Mutations in a nanobody modelled against a maleylpyruvate isomerase N-terminal domain

The target is a maleylpyruvate isomerase N-terminal domain-containing protein from Micrococcales, with the sequence: MTEHASQLCRQAQARLMHRVVQLTDKDIRSPSLLPDWTVGHVLTHLARNADAHSRRLSGALHGRDVPKYESGQEQRRNEIQEGSTRSAREIIADLNVSMSHLEEIFTQCTSSRVA

The starting binder is a nanobody of 121 residues: QVQLQESGGGLVQAGGSLRLSCTYSGQLISRLSMGWFRQAPGKERETVATIDPGGIFTQYADAVKGRFTISRDNAKDTVYLEMNSLKPEDTAVYYCASKDIRYSKKGFDNWGQGTQVTVSS

Modelled complex:
């Protein structure tokens, strides 16, 4: 894994969080550019996607082949739908934690190249 | 089987201060929203303060704004409630609670045993 790719990912995550921390409940319920999804759906999906990447990268660090999704697509869809109903603050806090955890694992991956 | 344990309660005179602590013995407090709640005799339990997992957002009941401060130290698995300018009306059992913010409508579903705070006039 390259240090440049890891740094670009961290910068993108920071820019995303800077923009989303001000979103209100009204904003979260607004339509997104994706059909049938609100902004809340998109942010919930990003948080769950970050968690999935974290599991895959952590598995790779320990020599395990972990599937991207452990549950079926219908369960994933239901999790996103349910998560989209949370308050803006809950969705934003969830995304922040998921992104921070992924960033920590990226740091571990770049450090292992030095060893 | 997640365990929350409050400490720091006691008897204090009006105008005094107390600091409550809540330790979490489970995994990954950094994924949990934490809150302090209180219940006075004959009243329903009410929210005092909440803090999200990253500490980005806090919320306070109107009755405690400017007097109480919630904070967290995830490295120590601990949440705090700094209570200043205490009033007799703050007398209650104070509970620490947690919730996993990934689940939308379940509310705070893990609770400590509570610690008594008594404010004398």
């Amino acid at each position: 894994m390259t240090e440049h790719a890891s740094q670009l990912c961290r910068q993108a995550q920071a820019r995303l969080m800077h923009r989303v921390v001000q979103l209100t409940d009204k904003d979260i319920r607004s339509p997104s550019l994706l059909p049938d999804w609100t902004v809340g759906h998109v942010l919930t999906h990003l948080a769950r996607n970050a968690d999935a990447h974290s599991r895959r990268l952590s598995g790779a660090l320990h020599g395990r082949d972990v599937p991207k999704y452990e549950s079926g697509q219908e369960q994933r869809r239901n999790e996103i739908q349910e998560g989209s109903t949370r308050s803006a603050r809950e969705i934003i806090a969830d995304l922040n934690v998921s992104m921070s955890h992924l960033e920590e694992i990226f740091t571990q991956c770049t450090s292992s190249r030095v060893a | 089987q997640v365990q929350l344990q409050e400490s720091g309660g006691g008897l204090v005179q009006a105008g005094g201060s107390l600091r409550l602590s809540c330790t979490y013995s489970g995994q990954l407090i950094s994924r949990l929203s934490m809150g302090w709640f209180r219940q006075a005799p004959g009243k329903e339990r009410e929210t005092v303060a909440t803090i999200d997992p990253g500490g980005i957002f806090t919320q306070y009941a109107d009755a405690v704004k400017g007097r109480f401060t919630i904070s967290r130290d995830n490295a120590k698995d601990t949440v705090y409630l700094e209570m200043n300018s205490l009033k007799p009306e703050d007398t209650a059992v104070y509970y620490c609670a947690s919730k996993d913010i990934r689940y939308s409508k379940k509310g705070f579903d893990n609770w400590g045993q509570g610690t008594q705070v008594t404010v004398s006039s």

Both chains are numbered sequentially, without an antibody numbering scheme. The site is mostly helical, centred on target residues Arg89 to His101 and flanked by Met17, Val21, Arg48, Asp51, Glu82, Thr85 and the loop residue Arg86. The nanobody approaches it with all three binding loops, CDR1, CDR2 and CDR3. Binding has not been measured; every structure and effect described here is a computed prediction.

1. If the binder takes on arginine 31 to alanine and serine 104 to valine, its engagement with the target will likely be severely impaired. In the starting design, Arg31 of CDR1 forms a salt bridge with target Asp51, lies against Val97 and hydrogen-bonds to His101, while Ser104 of CDR3 bonds to the backbone of Glu82. Neither replacement can make such polar contacts, but the candidate has no reliable pose and the two effects cannot be separated.

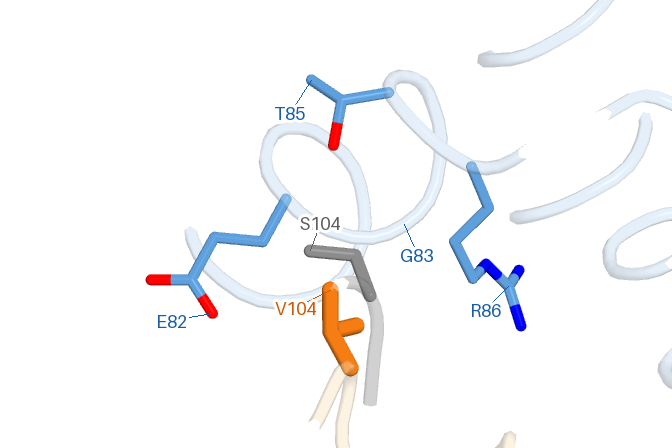
Serine 104 to valine near target Glu82, Thr85 and Arg86, with the old side chain gray, the new one orange and target residues blue. Only one of the repeated predictions is pictured each time, with dashes for its possible hydrogen bonds; the text follows the consensus of the predictions, so the two can differ.

2. The variant with isoleucine 101 to phenylalanine and serine 104 to lysine shows far poorer predicted binding. Ile101 of CDR3 normally rests on target Ala93 and Asp94, its backbone hydrogen-bonded to Arg86. Both replacements are larger and may crowd the loop, although the complex is too uncertain to show this.

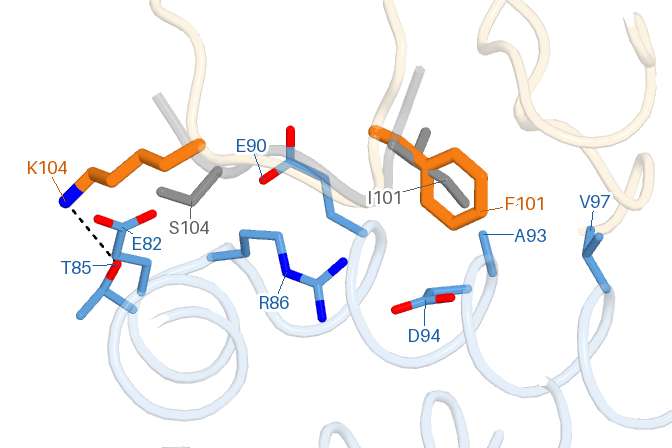
Isoleucine 101 to phenylalanine and serine 104 to lysine, with target Glu82, Arg86, Ala93 and Asp94.

3. After glycine 54 to methionine, the interface is plausibly less stable. This CDR2 glycine grazes target Asn96 and Val97, whereas the methionine finds no lasting partner. Binder Leu28 gains contact with target His101, but binder Asp52, Pro53 and Phe57 lose their packing on Ala93, Val97 and Ile92, respectively. A side chain here appears to displace the loop.

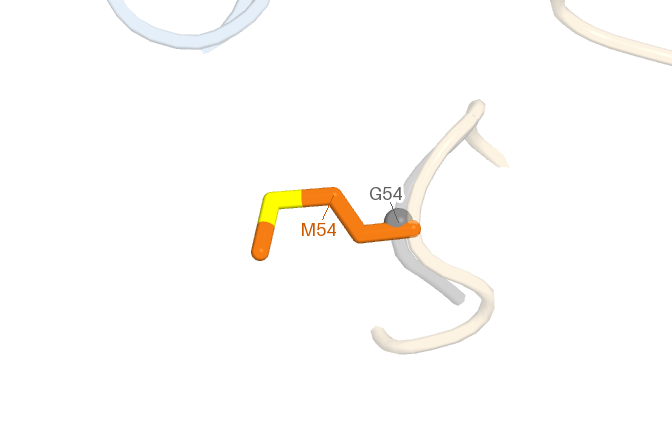
Glycine 54 to methionine, with the old binder laid onto the new pose and no target residue near enough to draw.

4. Our model suggests that isoleucine 101 to proline with serine 104 to lysine greatly hinders recognition of the target. No dependable pose emerges. Proline restricts the backbone and lacks an amide hydrogen, which could disturb the bond to target Arg86, though the lysine may also contribute.

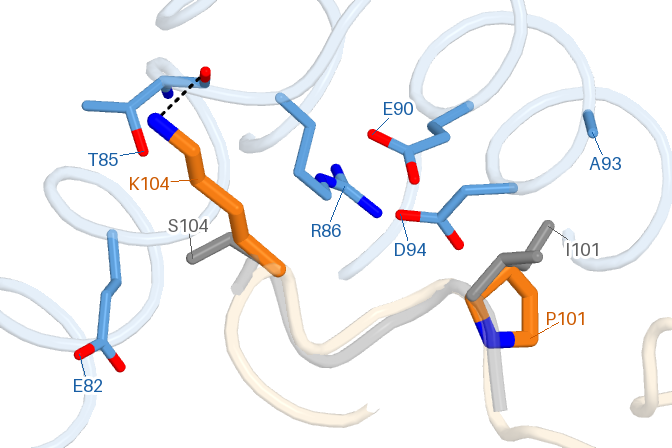
Isoleucine 101 to proline and serine 104 to lysine, with target Glu82, Arg86, Ala93 and Asp94.

5. For the variant with leucine 28 to serine and lysine 105 to threonine, the interface is predicted to bind better. Position 28 in CDR1 has no stable target contact before or after, and position 105 in CDR3 merely loses a glancing approach to target Thr85. The contacts do not explain the gain. Both mutations are carried forward as the running best.

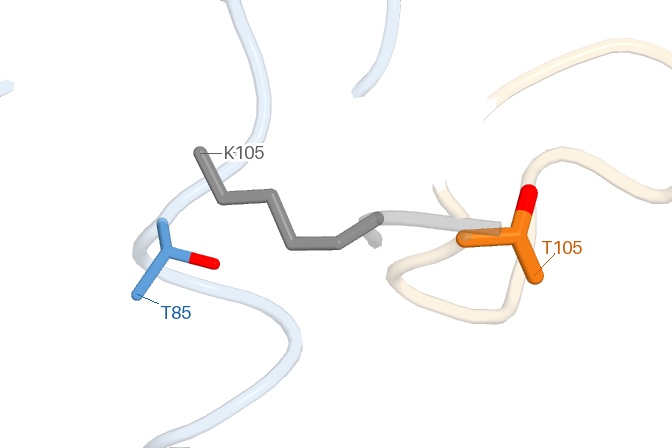
Lysine 105 to threonine beside target Thr85.

6. If the running best takes on proline 53 to arginine and isoleucine 101 to valine, its engagement will likely be badly impaired. The compact Pro53 of CDR2 sits on target Val97, a nonpolar surface ill suited to a charge, and valine offers less than isoleucine to cover Ala93 and Asp94. Either change could be why the candidate cannot be placed with confidence.

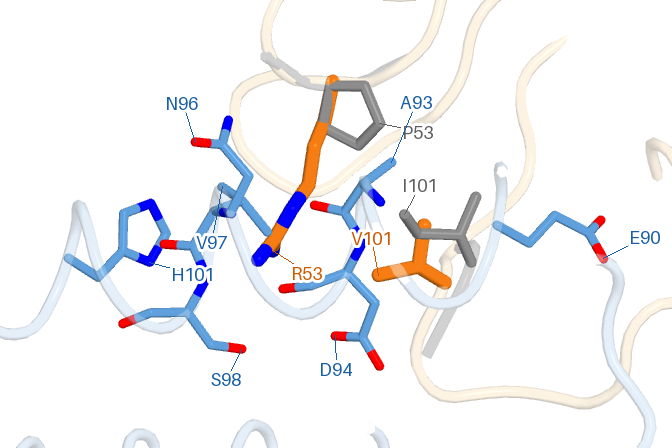
Proline 53 to arginine and isoleucine 101 to valine, laid onto the earlier design's pose, with target Ala93, Asp94 and Val97.

7. The variant with aspartate 52 to methionine and phenylalanine 57 to aspartate shows poorer predicted binding. In CDR2, Met52 extends the old contact with target Ala93 to Arg89 and Glu90. Asp57 trades the ring's packing on Arg89 and Ile92 for a salt bridge to Arg89, which binder Gln59 now also engages. However, binder Pro53 and Ile56 leave Val97 and Asn96, suggesting that gains around Arg89 do not repay lost packing along the helix.

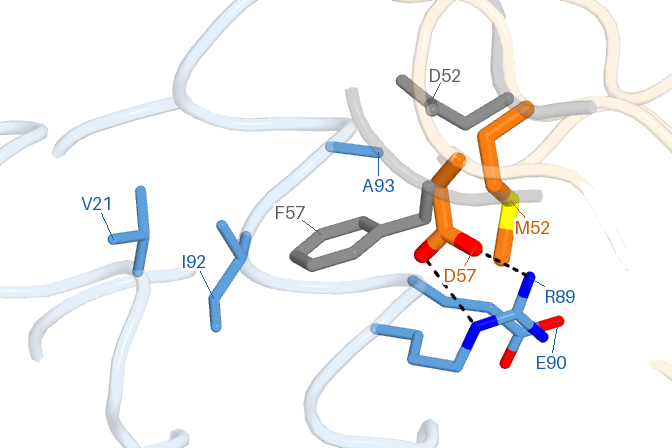
Phenylalanine 57 to aspartate and aspartate 52 to methionine, with target Arg89, Glu90, Ile92 and Ala93.

8. After arginine 31 to tyrosine and isoleucine 101 to phenylalanine, the interface is plausibly far less stable. In the running best, Arg31 pairs with target Asp51, touches Val97 and hydrogen-bonds to Ser98, despite the like charge of nearby Arg48. Tyrosine cannot supply that salt bridge, but with Ile101 also replaced and no trustworthy pose, its share of the loss is unknown.

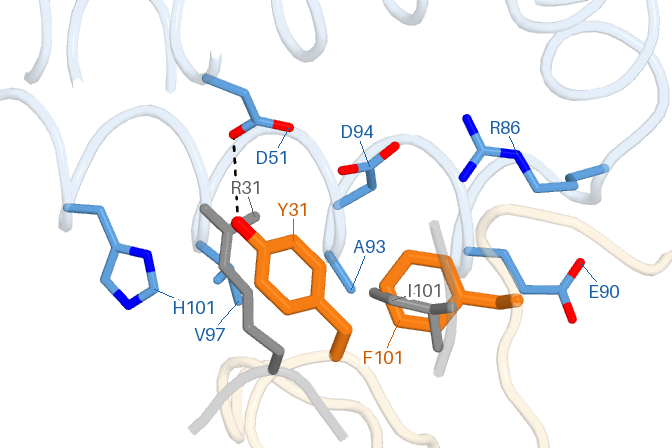
Arginine 31 to tyrosine and isoleucine 101 to phenylalanine, with target Asp51, Ala93, Asp94 and Val97.

9. Our model suggests that serine 104 to alanine enhances recognition of the target. In the running best, the serine packs against target Glu82 and hydrogen-bonds to Thr85; alanine only brushes these residues and Arg86. The hydroxyl is therefore dispensable, perhaps because its bond does not repay the cost of shedding water. Ala104 joins the running best.

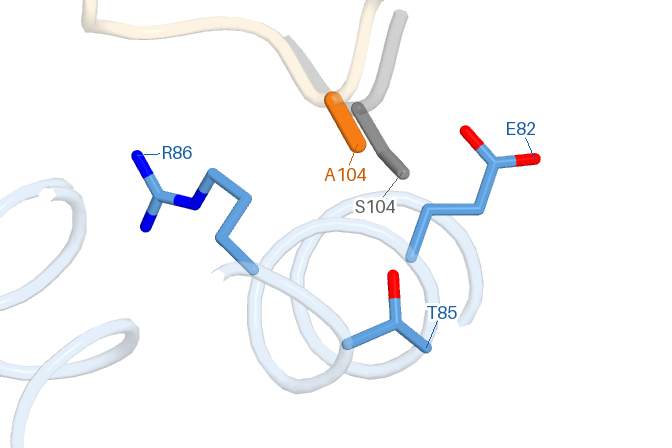
Serine 104 to alanine beside target Glu82, Thr85 and Arg86.

10. For the variant with isoleucine 56 to leucine and tyrosine 103 to arginine, the interface is expected to bind better. Leu56 in CDR2 lies against target Asn96 as isoleucine did, and Arg103 in CDR3, like the tyrosine, scarcely reaches Arg86. These unchanged contacts leave the gain unexplained, and neither mutation can be credited alone. Both enter the running best.

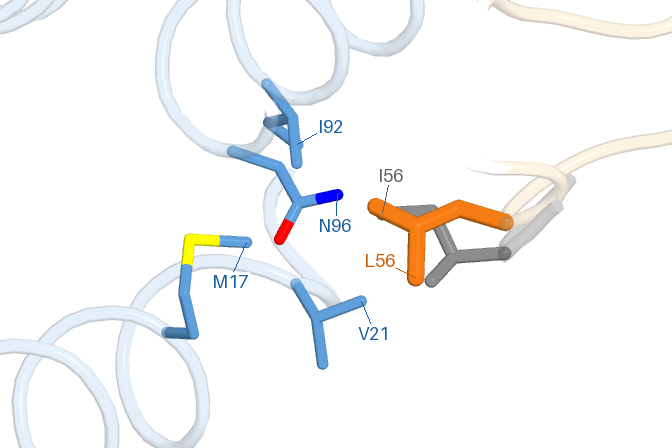
Isoleucine 56 to leucine among target Met17, Val21, Ile92 and Asn96.

11. If the binder takes on leucine 56 to arginine, its engagement will likely be sharply impaired. The arginine does not maintain the contact with target Asn96, and neighbouring binder Phe57 loses Ile92. The target's Met17 and Ile92 make this corner largely hydrophobic, which probably explains why it accepts leucine or isoleucine more readily than a charge.

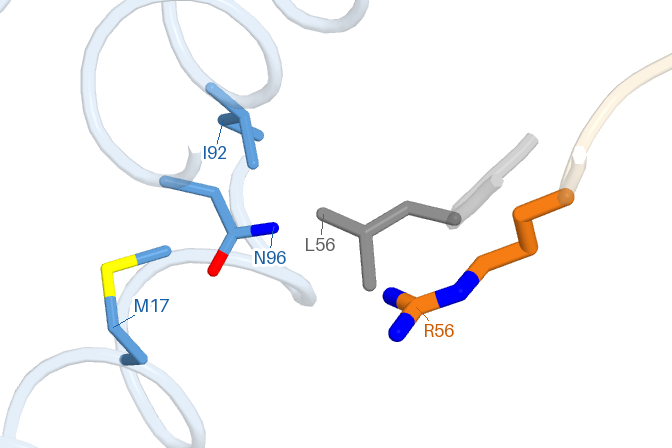
Leucine 56 to arginine near target Met17, Ile92 and Asn96.

12. The variant with glycine 54 to asparagine and alanine 104 to lysine shows poorer predicted binding. Both old residues make only light contact. Asn54 now hydrogen-bonds to target Asn96 and Ser100 and meets Val97, while Lys104 lies along Glu82 and Arg86 and bonds to the Thr85 backbone. The added contacts do not account for the decline; loop strain or the cost of burying polar groups may outweigh them.

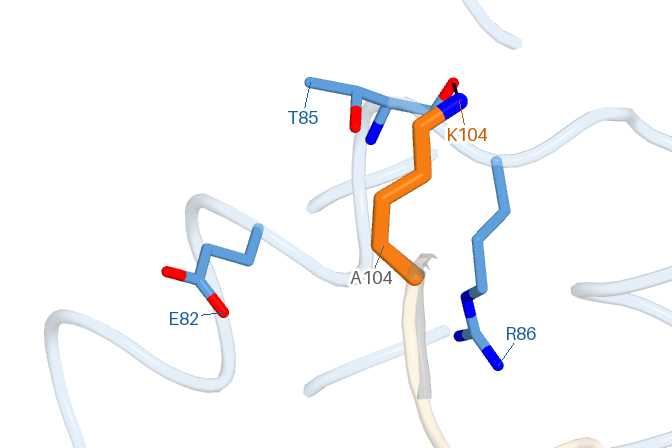
Alanine 104 to lysine beside target Glu82, Thr85 and Arg86.

13. After isoleucine 101 to phenylalanine alone, the interface is plausibly much less stable. The backbone bond to target Arg86 survives, as does the running best's packing on Glu90, but contact with Ala93 and Asp94 is lost. The flat ring seemingly cannot fit where the branched chain does. This mutation could by itself account for much of the loss in candidates 2 and 8.

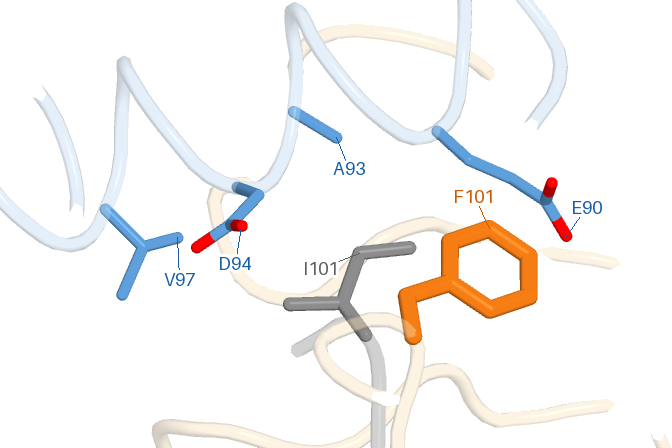
Isoleucine 101 to phenylalanine against target Glu90, Ala93, Asp94 and Val97.

14. Our model suggests that serine 30 to asparagine does not appreciably affect recognition of the target. Either residue only skims target Val97, consistent with a CDR1 position at the rim of the interface. The running best keeps its serine.

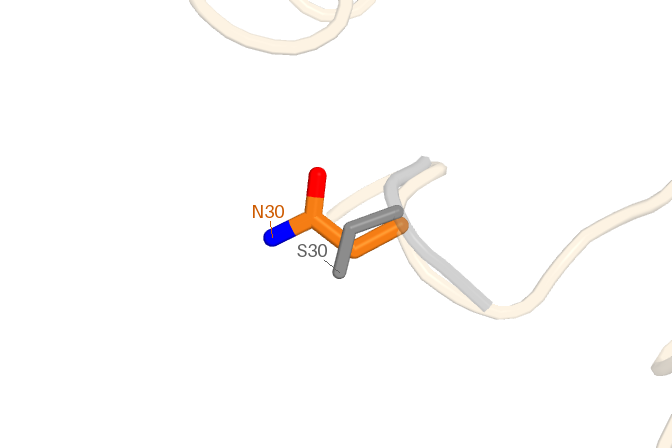
Serine 30 to asparagine, with no target residue near enough to draw.

15. For the arginine 31 to lysine variant, the interface is predicted to bind worse. Although it retains the charge, lysine sustains none of the arginine's contacts with target Asp51, Val97, Ser98 and His101. The position probably needs the reach and multiple hydrogen-bond donors of the guanidinium group.

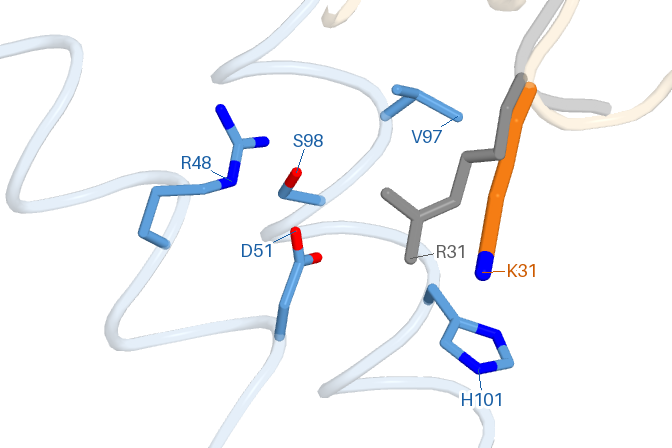
Arginine 31 to lysine among target Arg48, Asp51, Val97, Ser98 and His101.

16. If the binder takes on glycine 54 to proline and phenylalanine 57 to alanine, its engagement will likely be heavily impaired. Pro54, much like the glycine, stays marginal, near target Asn96 and Val97. Phe57 covers Val21, Arg89 and Ile92 in the running best, but alanine hardly reaches even Arg89. Binder Asp52 leaves Ala93 for a salt bridge with Arg89. Loss of the ring is a likely cause, though proline may also distort the loop.

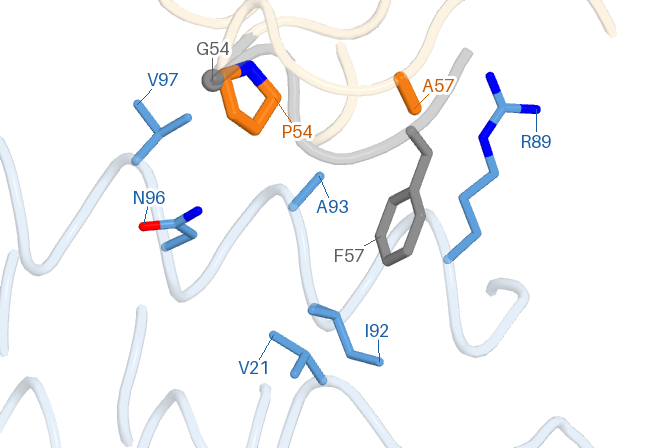
Phenylalanine 57 to alanine and glycine 54 to proline, with target Val21, Arg89, Ile92, Asn96 and Val97.

The best design overall is candidate 10, which carries leucine 28 to serine, isoleucine 56 to leucine, tyrosine 103 to arginine, serine 104 to alanine and lysine 105 to threonine. It is confidently modelled and predicted to bind far better than the start. Its sequence is: QVQLQESGGGLVQAGGSLRLSCTYSGQSISRLSMGWFRQAPGKERETVATIDPGGLFTQYADAVKGRFTISRDNAKDTVYLEMNSLKPEDTAVYYCASKDIRRATKGFDNWGQGTQVTVSS

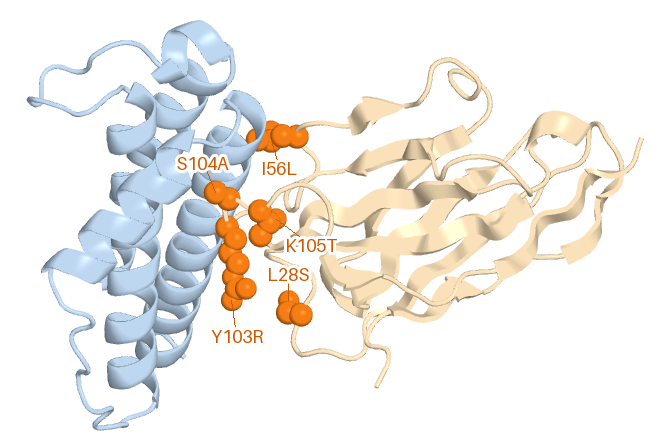
The whole final complex, with the target pale blue, the binder pale orange and side chains that differ from the start as orange spheres.

For this target, the predictions favor preserving close packing along the central helix and adjusting the periphery. Single mutations support arginine at binder position 31, facing target Asp51, Ser98 and His101; isoleucine at 101, over Ala93 and Asp94; and an aliphatic residue at 56, against Asn96. Paired mutations suggest, less firmly, keeping Phe57 over target Val21, Arg89 and Ile92, Pro53 on Val97 and Asp52 on Ala93. Binder Lys99, paired with target Glu90, and Arg102, resting on Arg48, complete the interface but are untested. Small residues are favored at its edges, glycine at 54 and alanine at 104. The predictions disfavor a ring at 101, arginine at 56, even lysine at 31, and new polar contacts gained at the expense of packing on the helix.